The starting design is a helical minibinder of 84 residues that rests its third and fourth helices against a YHS domain-containing protein from Chitinophagaceae. All structures and binding effects described here come from computation, and none has been measured at the bench.

Target sequence: MAVKTDSAKTKLKNLAFDSKTDLVCGMPVKAGVEDTAHYKGKVYGFCAKECKEEFLKDPQQYLTAK

Starting binder: SSEEELKKLKAEASAILAESEKNGDVKKGIDALLKVVEAAAKMGNEVAISFIKNVAKLKENPDEKMGKIIIKAGRKFLAIAIPS

Here is the predicted structure of the unmutated complex.
Amino acid sequence: MAVKTDSAKTKLKNLAFDSKTDLVCGMPVKAGVEDTAHYKGKVYGFCAKECKEEFLKDPQQYLTAK
Amino acid sequence: SSEEELKKLKAEASAILAESEKNGDVKKGIDALLKVVEAAAKMGNEVAISFIKNVAKLKENPDEKMGKIIIKAGRKFLAIAIPS
Repeated sequence: MAVKTDSAKTKLKNLAFDSKTDLVCGMPVKAGVEDTAHYKGKVYGFCAKECKEEFLKDPQQYLTAK
Repeated sequence: SSEEELKKLKAEASAILAESEKNGDVKKGIDALLKVVEAAAKMGNEVAISFIKNVAKLKENPDEKMGKIIIKAGRKFLAIAIPS
């Protein structure tokens, strides 16, 4: 069985994410996701491409923030 | 009413954030955004409650790159989380 994930913006709203928020900006993923990243087996949603790019520079900085 | 005040703050912030994105003056945008986010959070807006920490942190410790990111996120916040 193969599951294809559509990358269209509307379909991104329905993905299950390992954080309820965009870890960079703090917006909840339910409010809208424009981009995603896979990191160490987990999936994270971002409100904008810029947030994804910032996260990928040092993911642990954002994963260990309180 | 709190709803009328929130609508006024949204309209004012929307104009300021649009200008901040154009001219790069993130400080003015962050100040205006924080006002709306605080007001909405006090009214129980869950998006605002989630967003407020990042906006407030940026006001305390300014950063040009993060400021541009938060201004863009703030424009989305105003459009989708605050009723017209």

Much of the interface surrounds a mostly nonpolar target loop running from V24 to P28. The binder's helix 3 meets it with V47, S50, F51 and N54, and helix 4 with M66, I69, I70, A73 and F77. Around this patch, binder lysines K65, K72 and K76 form salt bridges with target E54, E50 and E34, respectively. Each round mutates the template, meaning the best design so far.

Problem: What does E46D+S50E do on helix 3?

Solution: Predicted binding is far weaker. Binder S50 originally hydrogen-bonds to the backbone of target G26 and touches P28, while binder E46 has no lasting contact. The mutant cannot be placed reliably on the target, so neither mutation can be singled out.

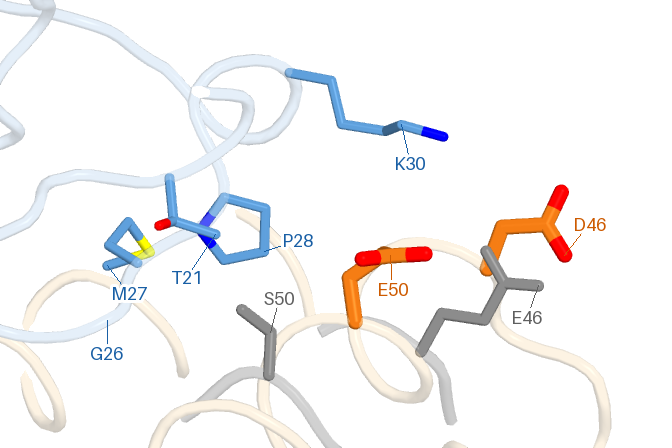
S50E and E46D near target G26, P28 and K30, with old side chains in gray, new ones in orange and target residues in blue. Each close-up shows one of several predicted models, with close polar atoms joined by dashes; some don't hold up in repeat predictions, and the text doesn't count them.

Problem: How does A11D+A15V+A56K+A79E, spread over helices 1, 3 and 4, compare?

Solution: It performs about the same in silico. None of these positions steadily touches the target before or after, which probably explains the tolerance. The starting design remains the template.

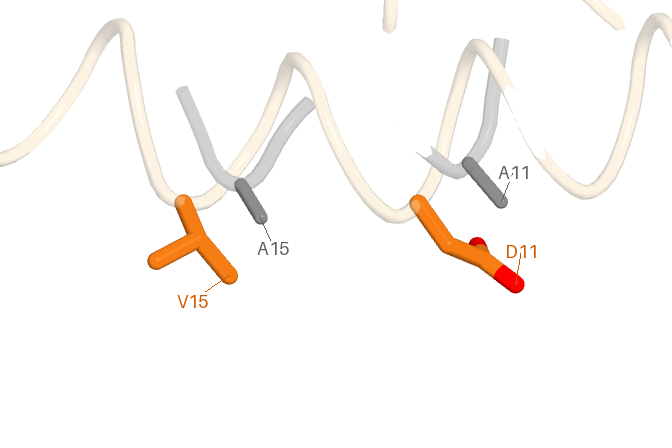
A11D and A15V, with no target residue near enough to draw.

Problem: What happens with S50E+F51W+I70M+I80N, across both contact helices?

Solution: The modelled interface improves, and this becomes the template. Binder E50 trades serine's backbone hydrogen bond for a salt bridge with target K30. Where F51 meets only target M27, the larger W51 covers G26, M27 and P28 and hydrogen-bonds to the C25 backbone. Binder M70 keeps the contact with target C25, while N80 only grazes target A31.

Binder N54 also shifts from target V24 and C25 to G26, losing a hydrogen bond, and binder V47 leaves target M27. The tryptophan and the salt bridge are plausible contributors, but the four mutations arrive together.

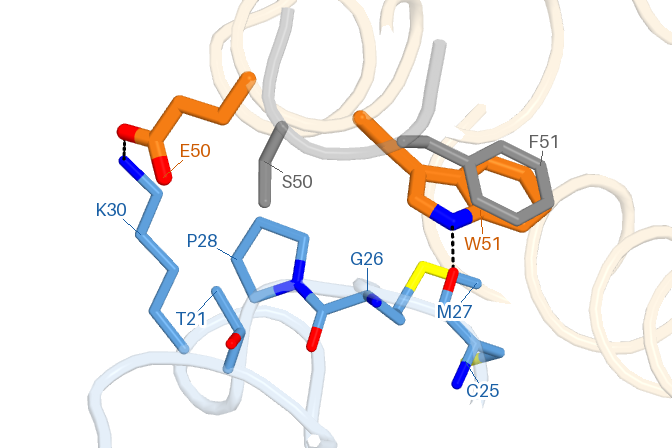
F51W and S50E beside target C25, G26, M27, P28 and K30.

Problem: How does E46A+V47M on helix 3 fare?

Solution: It underperforms in silico. In the template, binder E46 and E50 both pair with target K30, and the mutant loses both salt bridges. Binder M47 adds packing against K30, and binder K76 and N80 gain contacts with target C47 and A31, but these apparently do not make up for the charge pairing.

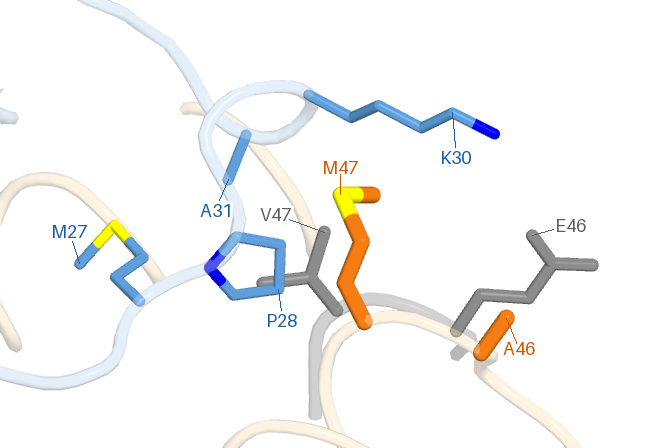
V47M and E46A near target P28, K30 and A31.

Problem: What is the effect of E21D+K53D, on helices 1 and 3?

Solution: Predicted binding is stronger, and both mutations carry forward. Neither aspartate makes a steady target contact. However, the old binder K53 sits near target K66, so relief of repulsion between positive charges is a reasonable inference, although K53D is not tested alone.

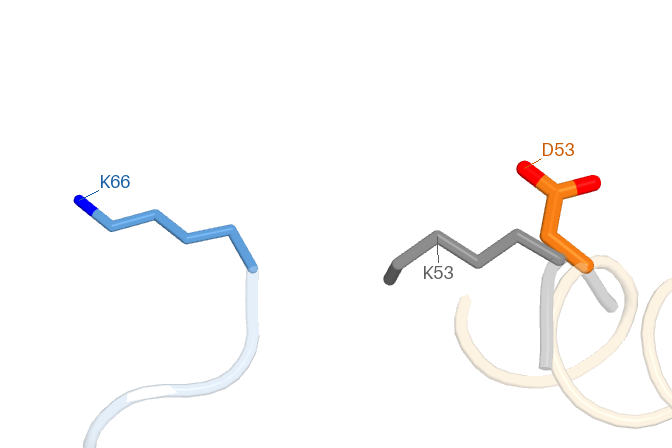
K53D alongside target K66.

Problem: What follows from E50D+K76L?

Solution: The modelled interface deteriorates sharply. On helix 3, the shorter D50 still reaches target P28 and K30. On helix 4, L76 stays against target A48 but loses lysine's packing and salt bridge with E34. That is the visible loss, though either mutation could contribute to the drop.

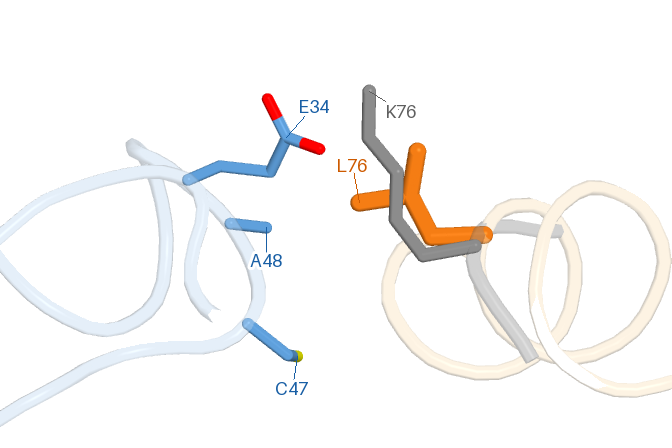
K76L near target E34, C47 and A48.

Problem: What if W51F restores the original phenylalanine?

Solution: The reversal is predicted to diminish binding. Binder F51 touches target C25, G26 and M27, but misses P28 and has no ring NH to donate to the C25 backbone. Binder N54 picks up a hydrogen bond there, evidently without compensating. This single mutation shows that tryptophan matters in the model, probably through both its reach and its hydrogen bond.

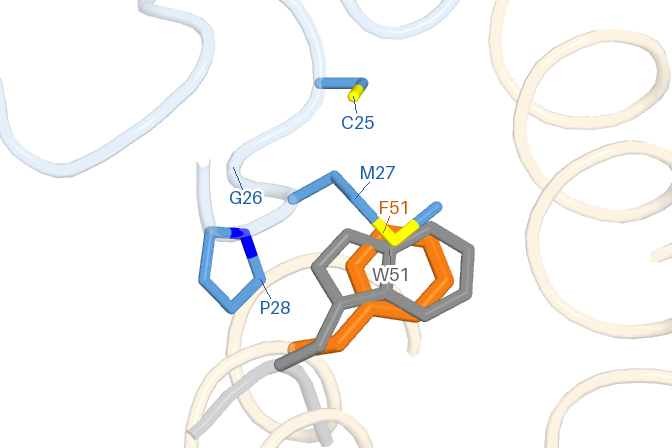
W51F against target C25, G26, M27 and P28.

Problem: How does K72I on helix 4 compare?

Solution: It outperforms the template in silico and replaces it. Binder I72 gives up lysine's salt bridge with target E50 but still packs against that residue. The contacts alone do not explain the gain. Perhaps a partly exposed charge pair is worth little in water, and the less flexible isoleucine fits well against glutamate's carbon stem.

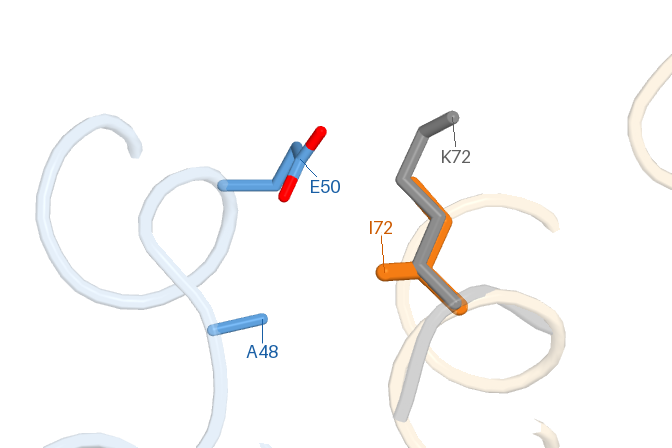
K72I beside target A48 and E50.

Problem: One helical turn along, what does K76V do?

Solution: Predicted binding is essentially unchanged, and the template keeps K76. Valine loses the salt bridge with target E34 and only brushes C47 and A48, suggesting that this charge pair is dispensable.

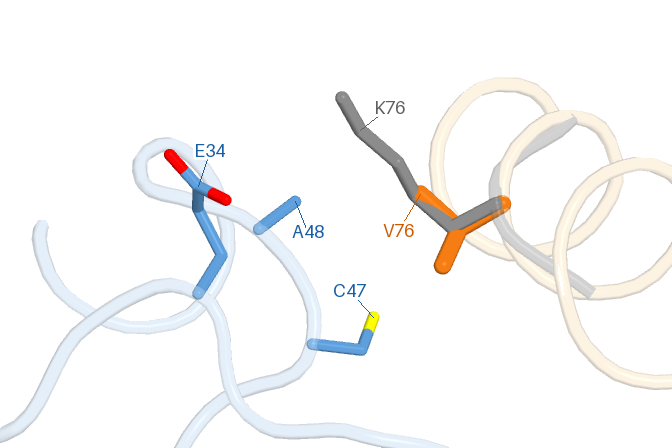
K76V with target E34, C47 and A48.

Problem: And what about K76H?

Solution: The modelled interface holds about level, so lysine stays. Binder H76 replaces the salt bridge with packing against target M27, E34 and C47, plus hydrogen bonds to the G32 and C47 backbones. Extra contacts need not bring a better prediction.

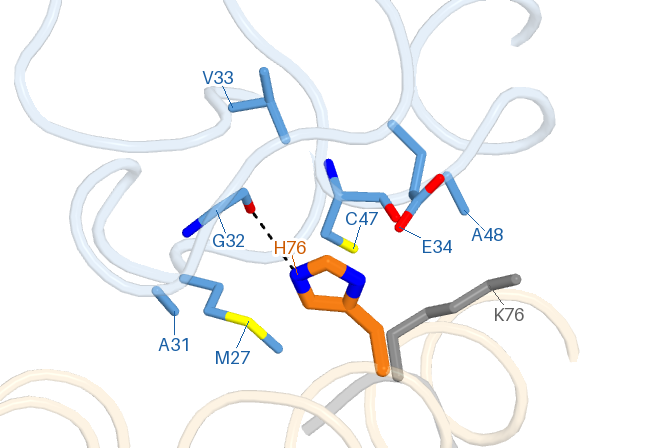
K76H among target M27, G32, E34 and C47.

Problem: What does F77L change on helix 4?

Solution: Predicted binding is weaker. Both side chains touch target M27, so no lost partner accounts for the result. Aromatic rings often interact favorably with methionine, and the smaller leucine may cover it less well.

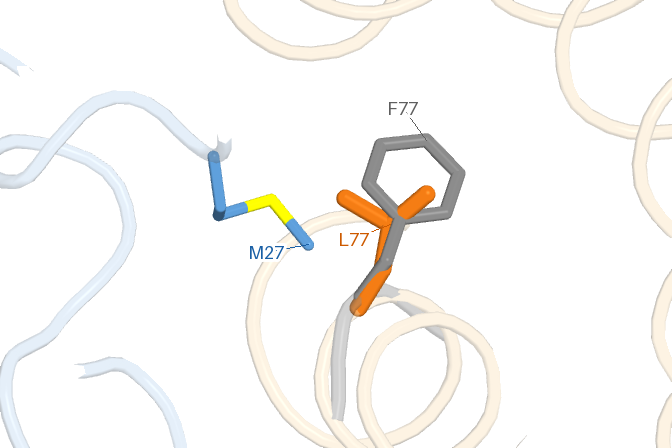
F77L next to target M27.

Problem: How does E50T+W51F+N54T+I72K fare?

Solution: It underperforms by a wide margin in silico. Binder T50 loses the salt bridge to target K30, and binder F51 retains only target M27. In exchange, binder T54 hydrogen-bonds to the target's C25 backbone and binder K72 pairs with target E50 again. F51 and K72 are each disfavored in earlier single comparisons, but the threonines' share is unknown.

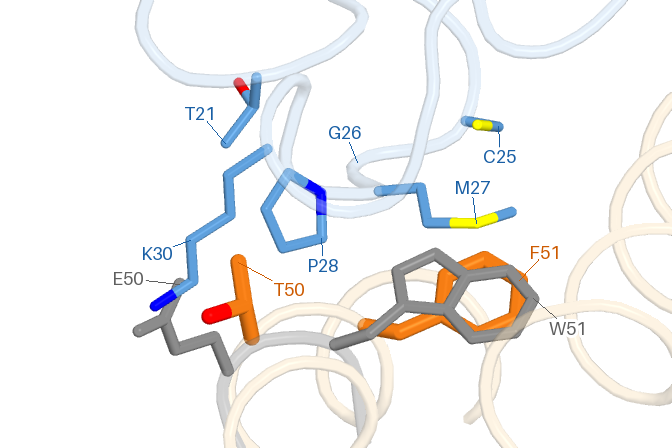
W51F and E50T near target C25, M27, P28 and K30.

Problem: What comes of M70R+A73T on helix 4?

Solution: The pair is predicted to diminish binding greatly. Both positions still touch target C25, with arginine adding a hydrogen bond to its backbone and threonine reaching target C47. Burying a charge or crowding alanine's small space could outweigh those additions.

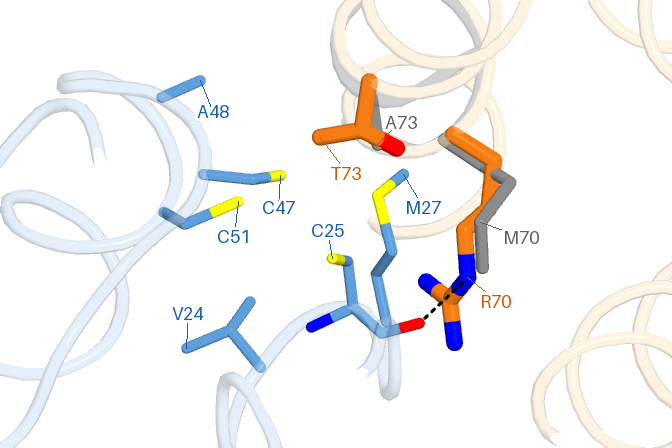
A73T and M70R facing target V24, C25 and C47.

Problem: What does I69T+A73L do on the same helix?

Solution: Predicted binding is much weaker. In the template, binder I69 lies against target V24 and E54, and binder A73 against target C25. The mutant has no dependable bound arrangement to inspect. Both rounds that enlarge A73 fare poorly, hinting at a tight space, though each includes another mutation.

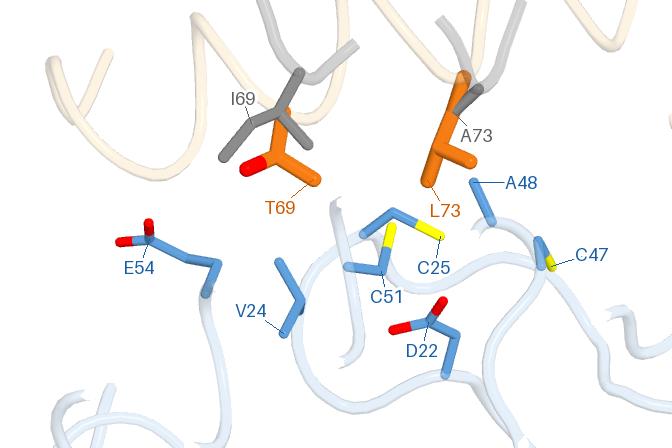
A73L and I69T near target V24, C25, C47 and E54.

Problem: How does I69L alone compare?

Solution: It roughly ties in silico, and I69 is retained. Leucine keeps target E54 and exchanges V24 for target E50, suggesting some freedom of shape for a nonpolar side chain of this size.

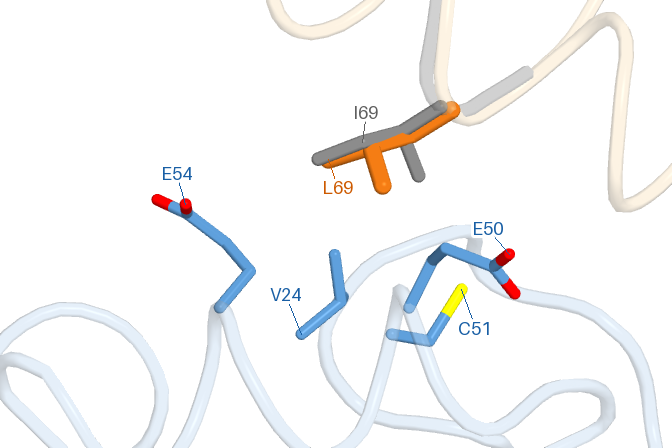
I69L beside target V24, E50 and E54.

Problem: What is the effect of V47A+N54T+I72K+A79E?

Solution: The modelled interface deteriorates. Binder A47 keeps target A31 but loses P28, and binder T54 only skims target C25 and G26. Binder K72 touches target E50 without a salt bridge, while binder E79 stays out of contact. Thinner packing and the loss of I72 are plausible causes.

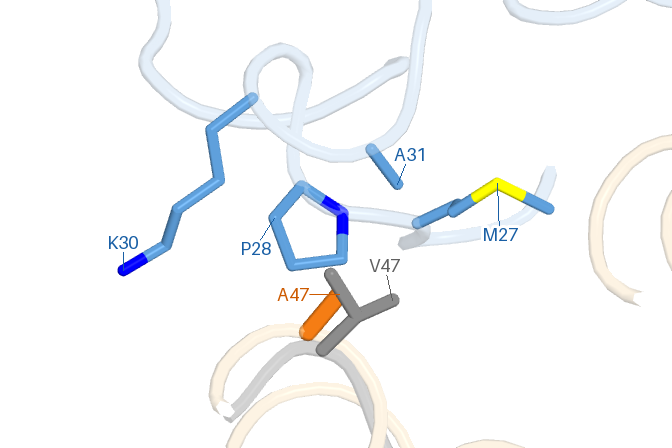
V47A near target P28 and A31.

Problem: What does K76L do by itself?

Solution: It is predicted to diminish binding. Leucine keeps target A48 and loses the E34 salt bridge. Since valine and histidine lose that bridge without a clear penalty, its absence is not a sufficient explanation. Leucine's shape may suit the site less well.

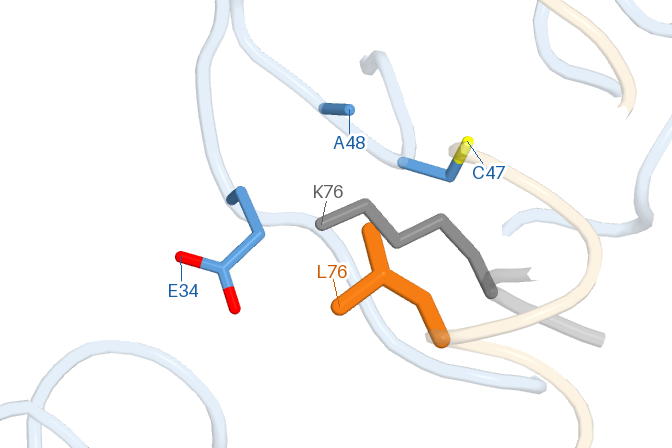
K76L beside target E34, C47 and A48.

Problem: What happens with W51Y+I72R?

Solution: Predicted binding is far weaker. Binder Y51 still covers target G26, M27 and P28 but lacks the hydrogen bond to C25, and binder R72 loses steady contact with target E50. Either loss may matter, and a new hydrogen bond from binder N54 to the target's G26 backbone does not appear to offset them.

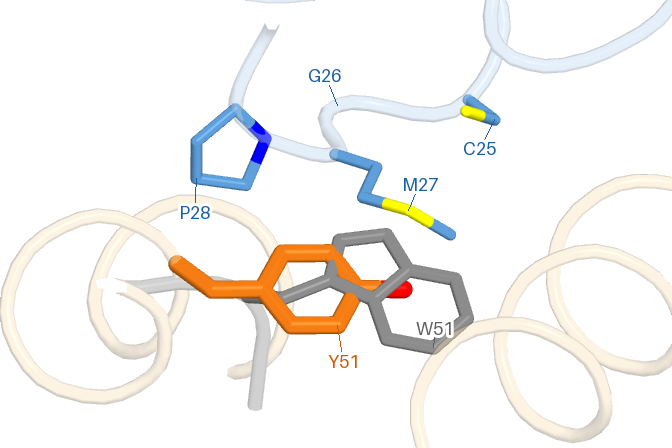
W51Y against target C25, G26, M27 and P28.

The best design overall carries E21D+S50E+F51W+K53D+I70M+K72I+I80N. Its interface is modelled with confidence, and its predicted binding is far stronger than that of the starting design.

Final binder: SSEEELKKLKAEASAILAESDKNGDVKKGIDALLKVVEAAAKMGNEVAIEWIDNVAKLKENPDEKMGKIMIIAGRKFLANAIPS

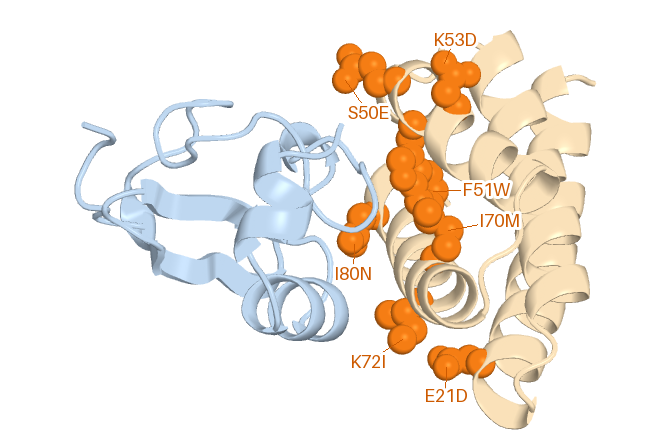
The final complex, with the target in pale blue, the binder in pale orange and side chains that differ from the start as orange spheres.

The predictions favor a binder that covers the target's V24 to P28 loop with close, mostly nonpolar packing. The clearest preferences are tryptophan at binder position 51, spanning the loop and hydrogen-bonding to its backbone, and phenylalanine at 77 against target M27. Binder V47, N54, M66, M70, a small A73 and isoleucine or leucine at 69 complete that surface.

At the edges, the favored design offers binder E46 and E50 to target K30 and binder K65 to target E54, and has no positive charge at binder position 53. Not every salt bridge earns its place: isoleucine beats lysine at binder position 72, while lysine, valine and histidine do similarly at 76.

The predictions argue against phenylalanine at binder position 51 and leucine at 76 or 77. With less certainty, because the mutations come in groups, they also discourage enlarging A73, placing a charge at 70, or removing or shortening the glutamates that face target K30.